The target was a BRCT domain-containing protein from the Terrabacteria group, possibly a single domain of it.

Target sequence: MSSLLGRRSGTDAKTRRGGDTTAAGPGAAPGGWRFTLKGSPRHYDDVREIIEAGGGTVYFGEALTYERGAGVALWRVQARSFEWLPRLYEWWAEAERVEPIISDFHLYLPSNLKYAALTLRQTPPAEVEAFIRTNAPTDAIPVG

Starting minibinder sequence: MSVPEEILKFIEEQLKKLDEEERRVFLRVVGLLIEQAEEDAEIFGPPTEEQKRNFADFLKKEGEEFVELILRAR

Predicted starting complex, target first:
């Protein structure tokens, strides 16, 4: 049977998503989920590397450190799969054994801009994945 | 009051609580969120009025939390 049932309805369209700039963006993966992760800037690079090794793309990120110890890091992610997620939890559990006070992570849905957040300390990875799959947008992101 | 005026008023109110260094960092955080929304608009087209309202609420929530972190760290 056709593996592209969603594309069957578009057989009459000559420029399906192929002509759509979001669908044709270099490096973008159709069906990836978009979300924002917020957390401690102290581990900005470690978290980015975990995400990117496990099926995510951090297409934007910044770590901001305030001189008096306050700070925030943001990772905007498009993920095609979720291997990074249990790896993040494993890394985090090990890091807390060495340094017991690591800031919680907040997950946000960036494209609808509605505040819909999970804190990762309170939410097991399977539930975080389900939340993302259910609620996050999947449109392609321009490579930049 | 429009959403952009509402955001500017929010920013002005939070700045009053902060010293010069804190203001610079706060404005960077807010600026990153605004740039994110602008990128979303380029990718997905102009936001609806509901999406603009949702962004304003999100921005205020994030900004207030960051100001609280700054004030607690003093």
């Amino acid at each position: 049977m056709s593996s592209l049932l969603g594309r069957r309805s578009g057989t009459d369209a000559k420029t399906r998503r192929g002509g759509d700039t979001t669908a044709a963006g270099p490096g973008a993966a159709p069906g990836g989920w978009r979300f924002t992760l917020k957390g401690s800037p102290r581990h900005y690079d470690d978290v980015r590397e975990i995400i990117e090794a496990g099926g995510g793309t951090v297409y934007f990120g910044e770590a901001l450190t305030y001189e008096r110890g306050a700070g925030v890091a943001l990772w905007r992610v498009q993920a095609r799969s979720f291997e990074w997620l249990p790896r993040l939890y494993e890394w985090w559990a090990e890091a807390e054994r060495v340094e017991p006070i690591i800031s919680d992570f907040h997950l946000y849905l960036p494209s609808n801009l509605k505040y819909a957040a999970l804190t990762l300390r309170q939410t097991p990875p399977a539930e975080v994945e389900a939340f993302i799959r259910t609620n996050a947008p999947t449109d392609a992101i321009p490579v930049g | 009051m429009s959403v952009p005026e509402e955001i500017l008023k929010f920013i002005e109110e939070q700045l009053k609580k902060l010293d010069e260094e804190e203001r610079r960092v706060f404005l960077r955080v807010v600026g990153l969120l605004i740039e994110q929304a602008e990128e979303d608009a380029e990718i997905f087209g102009p936001p609806t009025e509901e999406q603009k309202r949702n962004f304003a609420d999100f921005l205020k929530k994030e900004g207030e939390e960051f100001v609280e972190l700054i004030l607690r760290a003093r």

All structures and binding outcomes here came from computational prediction, not from measurement.

## Mutant 1: D40→E and N54→D

Pairing D40→E in binder helix 2 with N54→D in helix 3 left predicted affinity about unchanged. D40 had formed salt bridges with target R34 and R76, and N54 had rested against target K114. The mutations lengthened one acid and introduced another, but the mutant could not be placed reliably, so its contacts were unknown. The starting design remained the incumbent.

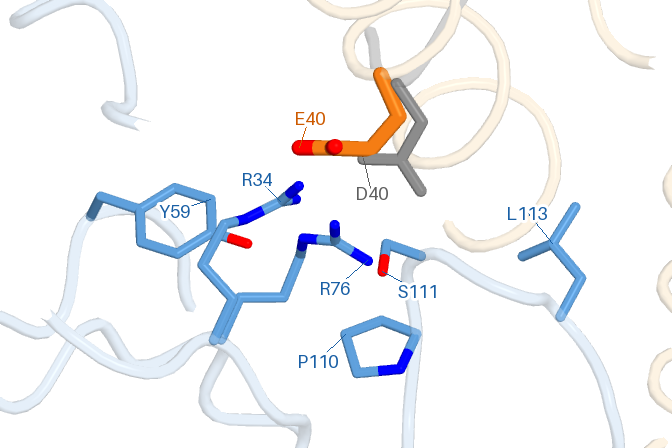
D40→E overlaid on the earlier pose, with the old side chain gray, the new one orange and target residues, including R34 and R76, blue. These views use one predicted model apiece and draw its polar contacts as dashes; the text counts only contacts that most of the models share.

## Mutant 2: E65→K

The charge reversal E65→K in binder helix 3 was predicted to weaken binding. E65 had made a salt bridge with target K38. A lysine there probably replaced attraction with repulsion, although the new pose was too uncertain to confirm this.

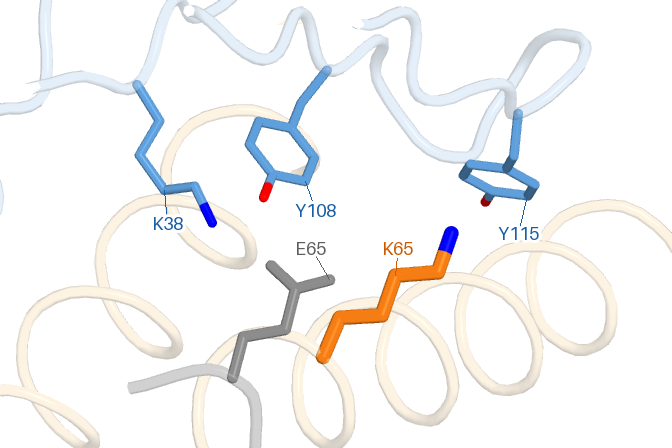
Binder E65→K beside target K38, Y108 and Y115.

## Mutant 3: E62→Y

Predicted affinity fell with E62→Y in binder helix 3. The glutamate had lain against target K38 and Y108, forming a salt bridge with the first and a hydrogen bond with the second. No dependable pose emerged for the tyrosine, but losing the negative charge was a plausible cause.

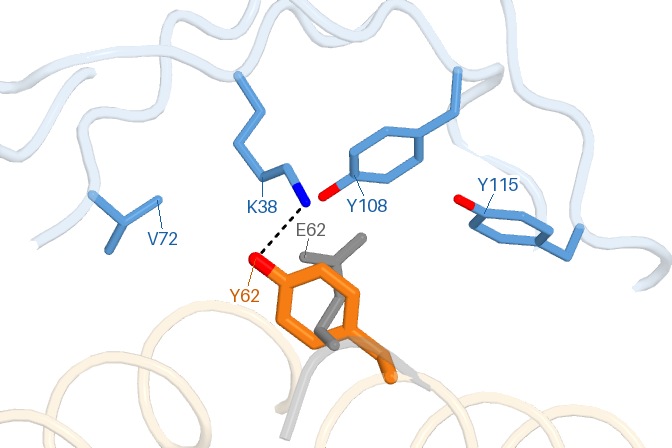
Binder E62→Y near target K38, V72, Y108 and Y115.

## Mutant 4: E62→R

At the same binder position, E62→R ranked worse than the incumbent. Arginine could not replace the salt bridge to target K38 and might have repelled that lysine, though its placement was unresolved. Both substitutions suggested that the site preferred an acid.

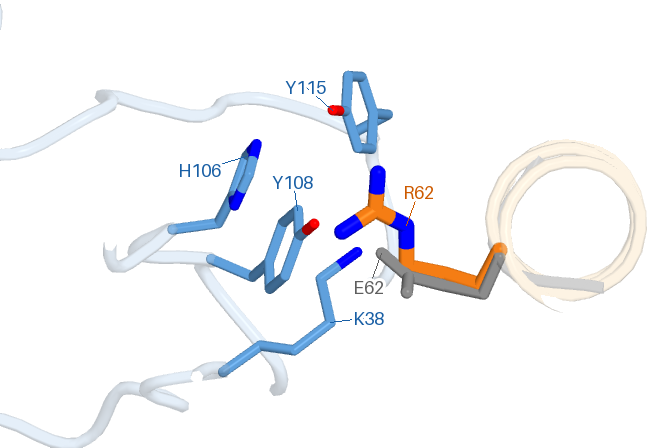
Binder E62→R overlaid on the earlier pose, with target K38, H106, Y108 and Y115.

## Mutant 5: V29→F

V29→F in binder helix 2 was predicted to strengthen binding greatly, and this mutant became the incumbent. Phenylalanine touched the same target residues as valine, L64 and V72, while the binder settled into a different pose. The larger ring probably filled this hydrophobic patch more completely, though the contacts alone did not explain so large a gain.

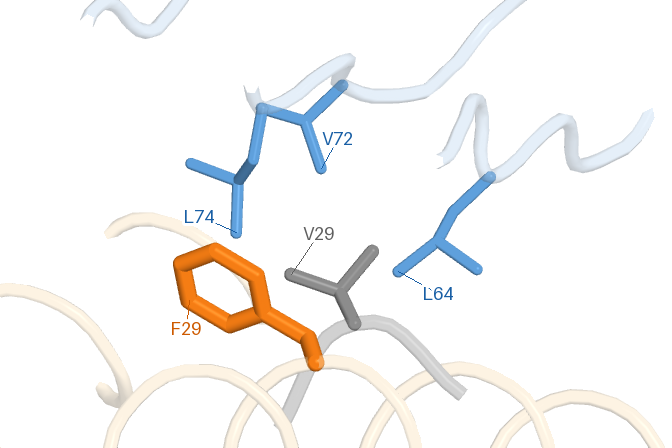
Binder V29→F with target L64, V72 and L74.

## Mutant 6: R28→D

With R28→D in binder helix 2, predicted affinity decreased sharply. In the incumbent, R28 lay along target E62 and L64 and formed a salt bridge with that glutamate. Aspartate kept only the L64 contact. The binder moved, gaining a salt bridge from its E22 to target R68 but bringing its E21 near target E67 and its R74 near target R68. The lost bridge and these like-charge pairs probably outweighed the gain.

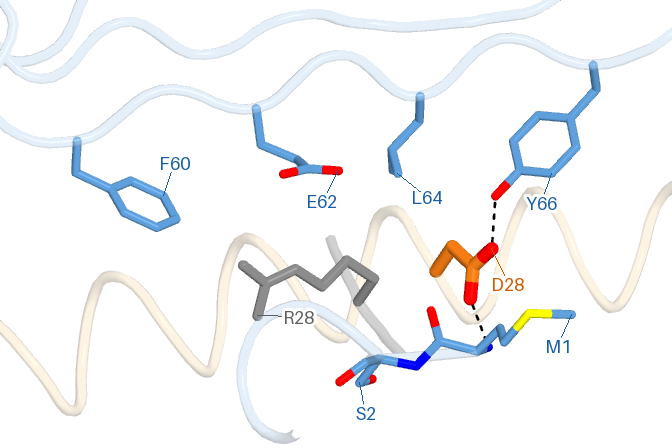
Binder R28→D among target F60, E62, L64 and Y66.

## Mutant 7: F58→V

The mutation F58→V in binder helix 3 was predicted to diminish binding. F58 had nestled against target Y108 and Y115. In an altered pose, valine met target L113, K114 and Y115 but no longer reached Y108, while binder F44 picked up target P110. These contacts apparently did not make up for a ring that engaged both tyrosines.

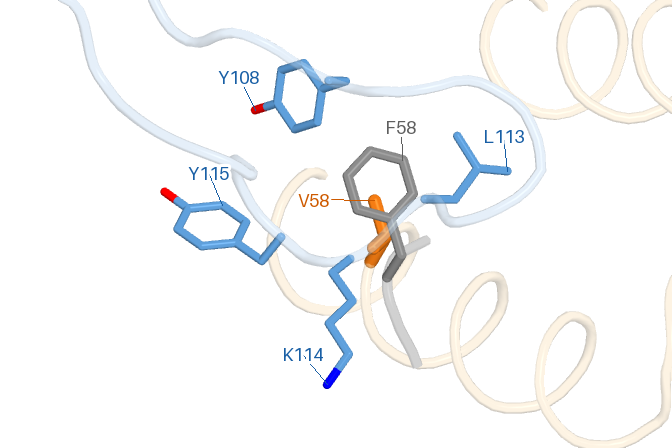
Binder F58→V with target Y108, L113, K114 and Y115.

## Mutant 8: I43→F, F44→Y and F55→V

Predicted affinity rose when I43→F and F44→Y in binder helix 2 were combined with F55→V in helix 3, and all three entered the incumbent. Position 43 traded target P142 for R34, P137, T138 and D139. Position 44 left target P137 and D139 for N112 and L113, with the tyrosine hydrogen-bonding to the backbone of P110 and N112. V55 only grazed target L113, where F55 had packed.

Nearby, binder Q36 gained contact with target Y115, and binder D40 and Q51 formed hydrogen bonds to target Y115 and N112, respectively. Binder L32 lost its backbone hydrogen bond to target R76. A closer fit to the target loops was a likely explanation, but no single mutation could be credited.

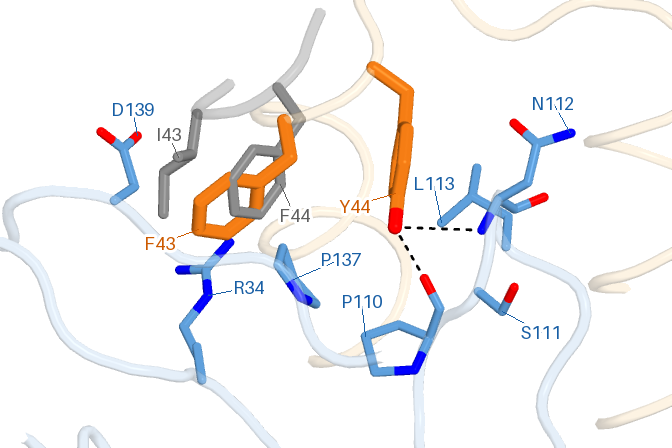
Binder F44→Y and I43→F with target R34, P110, N112, L113, P137 and D139.

## Mutant 9: F43→E

The binder ranked far worse with F43→E in helix 2. Glutamate formed a salt bridge with target R34 but gave up the ring's packing against R34 and the P137–D139 loop. As the pose changed, binder Q36 lost target T36 and Y115, and binder D40 lost its hydrogen bond to Y115. A broad packing surface seemed to matter more here than a complementary charge.

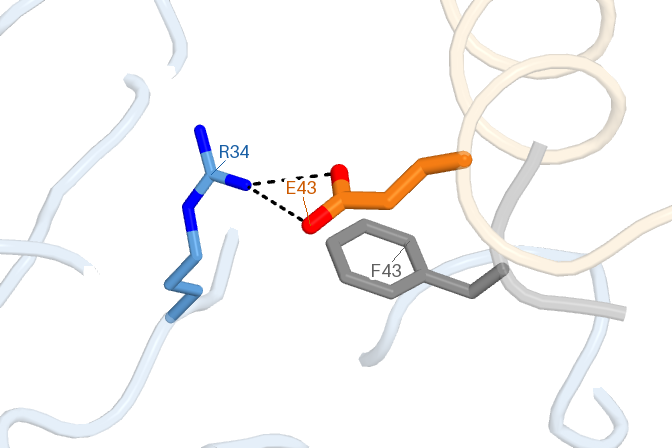
F43→E beside target R34, with the old binder overlaid on the new pose.

## Mutant 10: E39→D

Shortening an acid in binder helix 2 through E39→D was predicted to weaken binding. E39 had formed salt bridges with target R34 and R76, made a backbone hydrogen bond to R34 and leaned on Y59 and R76. Aspartate retained only the R76 bridge, and the binder shifted, rearranging the loop contacts of its F43 and Y44. The site probably needed glutamate's reach as well as its charge.

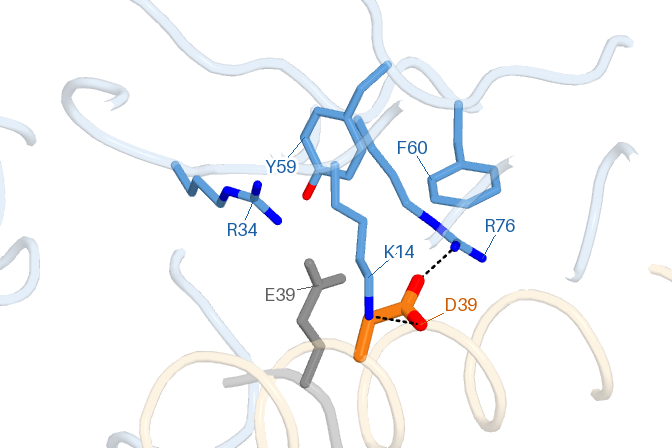
Binder E39→D with target R34, Y59 and R76.

## Mutant 11: E35→A

E35→A in binder helix 2 made little difference to predicted affinity, and the incumbent stayed. Both side chains had only marginal contact with target R76, so there was apparently little interaction to lose.

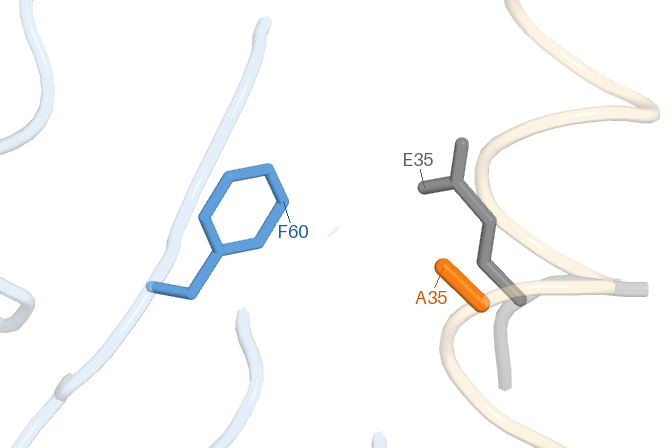
Binder E35→A near target F60.

## Mutant 12: E62→Y

Tried again in binder helix 3, now on the updated incumbent, E62→Y was predicted to diminish binding severely. Tyrosine still touched target Y108 but lost the hydrogen bond to it and the salt bridge to target K38. The binder repositioned, its Q36 and D40 letting go of target Y115 while its D19 and E22 paired with target R68. Those new bridges evidently did not compensate, reinforcing the case for an acid at position 62.

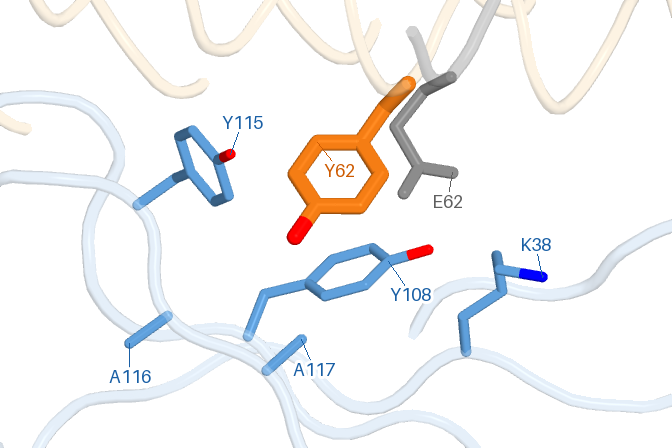
Binder E62→Y with target K38, Y108 and Y115.

## Mutant 13: I70→Y

Predicted affinity fell steeply with I70→Y in binder helix 3. Both residues contacted target Y66, but the pose moved, separating binder Q36 from target T36 and Y115 and switching the hydrogen bond of binder D40 from Y115 to the target S111 backbone. Accommodating a hydroxyl-bearing ring may have disturbed the wider interface, as the local contact offered no explanation.

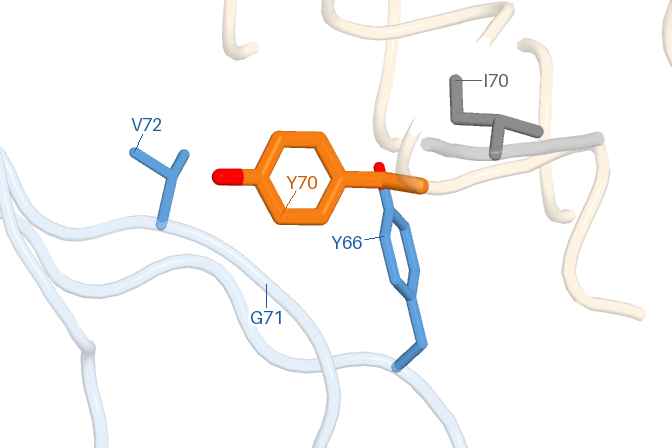
Binder I70→Y beside target Y66, G71 and V72.

## Mutant 14: F43→Y

The mutant carrying F43→Y in binder helix 2 ranked about level with the incumbent and was not kept. Of the target residues that F43 had touched, tyrosine retained only P137, while binder Y44 added packing against target P110. Set beside F43→E, this suggested that an aromatic ring mattered more than its exact contacts.

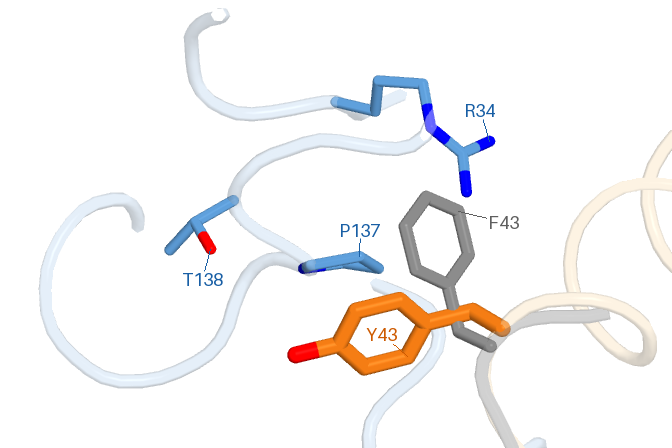
F43→Y with target R34, P137 and T138, the old binder overlaid on the new pose.

## Mutant 15: F43→I, N54→D and I70→F

Together, F43→I in binder helix 2 and N54→D and I70→F in helix 3 were predicted to weaken binding greatly. Isoleucine kept target R34 but lost the P137–D139 loop, whereas positions 54 and 70 still met target K114 and Y66, respectively. In the displaced pose, binder Q36 and D40 lost target Y115, and binder Y44 lost its hydrogen bond to target P110. Removing the ring at 43 was one plausible cause, but the three effects could not be separated.

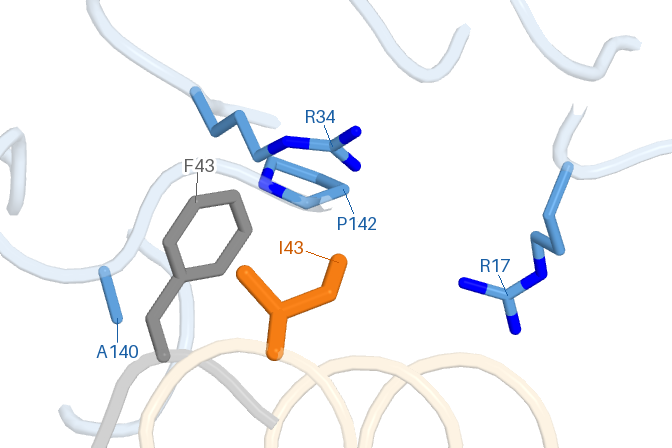
F43→I with target R34, A140 and P142, the old binder overlaid on the new pose.

## Mutant 16: F43→Y and N54→W

Predicted affinity decreased when the binder carried both F43→Y and N54→W. Y43 left the target P137–D139 loop and hydrogen-bonded to R34, while W54, like N54, lay against target K114. The pose changed, with binder D40 exchanging target Y115 for S111 and binder Y44 losing its hydrogen bond to target P110. Since F43→Y alone had been neutral, the bulky tryptophan was the likelier cause, by itself or in combination.

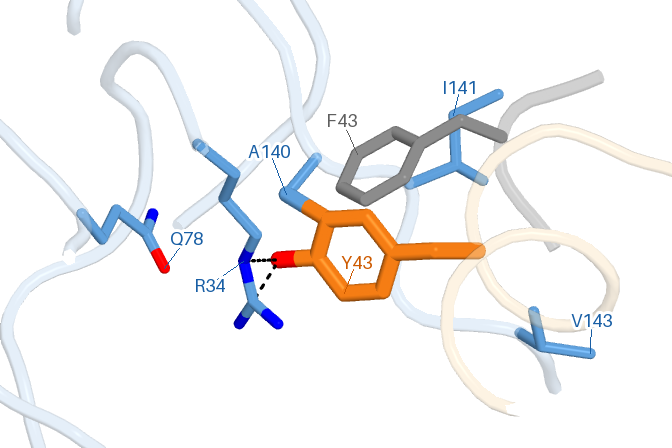
F43→Y with target R34, Q78, A140 and I141, the old binder overlaid on the new pose.

## Mutant 17: A37→F and I70→F

Combining A37→F in binder helix 2 with I70→F in helix 3 left predicted affinity roughly steady, and neither was carried forward. F37 packed against target Y115, which alanine had scarcely reached, and F70 kept target Y66. Binder E21 and V55 gained contacts with target Y66 and Y115, respectively, while binder Q36 lost target T36 and binder F43 lost target R34. Gains and losses may have cancelled, and a ring at 70 was tolerated at least in this pairing.

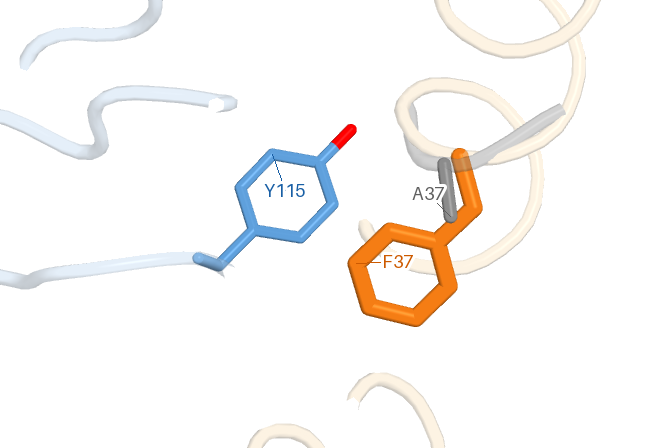
A37→F beside target Y115, with the old binder overlaid on the new pose.

## Mutant 18: E21→T and F66→L

E21→T in binder helix 2 and F66→L in helix 3 were jointly predicted to boost binding, and both were kept. E21 had only brushed target Y66 and E67, whereas threonine settled against Y66. Binder L66 retained target V72 but gave up the phenylalanine's contact with target Y66. Farther away, binder Y44 exchanged its hydrogen bond to target P110 for packing. Removing an acid near target E67 or easing crowding around Y66 could have helped, but neither mutation was tested alone.

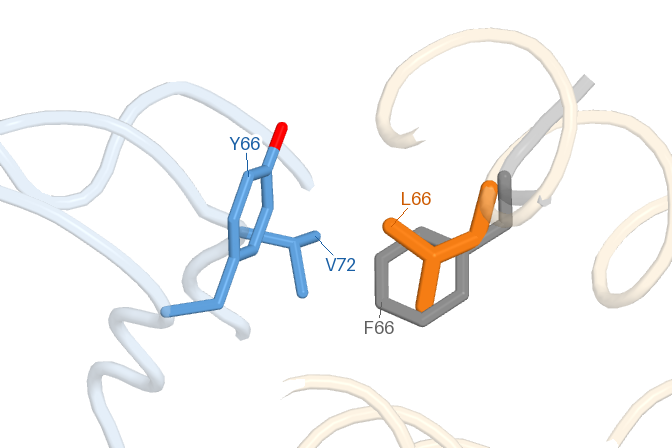
Binder F66→L with target Y66 and V72.

## The best design

The final incumbent ranked far better than the starting design and carried E21→T, V29→F, I43→F, F44→Y, F55→V and F66→L.

Final sequence: MSVPEEILKFIEEQLKKLDETERRVFLRFVGLLIEQAEEDAEFYGPPTEEQKRNVADFLKKEGEELVELILRAR

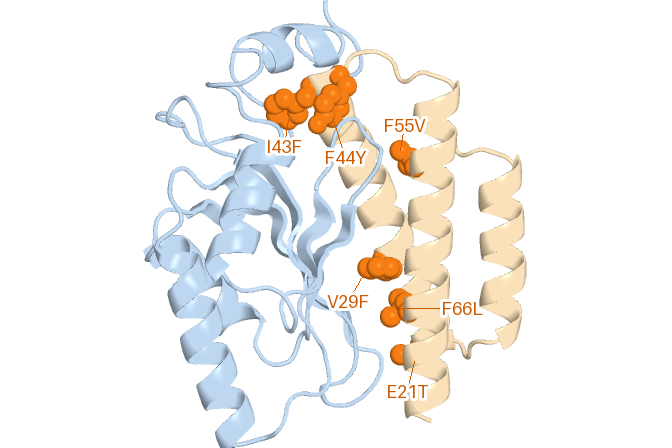
The final complex, with the target pale blue, the binder pale orange and side chains that differ from the start as orange spheres.

## What the target wanted from a binder

The predictions favored hydrophobic packing from binder helices 2 and 3, flanked by matched charges. Phenylalanine at 29 gave the clearest single gain and finally sat against target K38, V72 and L74. Position 58 did better with phenylalanine than valine against target Y108 and Y115, and position 43 accepted phenylalanine or tyrosine near target P137. Binder Y44 on the target P110–L113 loop, T21 on target Y66 and L66 on target V72 were supported only as parts of combinations.

The favored charges were binder R28 opposite target E62, binder E62 opposite target K38 and Y108, and a full-length glutamate at 39 reaching target Y59 and R76. Binder position 35 tolerated losing its acid. Contacts from binder Q36 and D40 to target Y115 appeared worth preserving, since they vanished in several poorer mutants.

The predictions disfavored reversing the charge at binder 28, 62 or 65, tyrosine at 62 or 70, shortening 39 or 58, and glutamate at 43, and they cast doubt on tryptophan at 54. New salt bridges did not rescue predicted affinity in mutants that gave up these established interactions.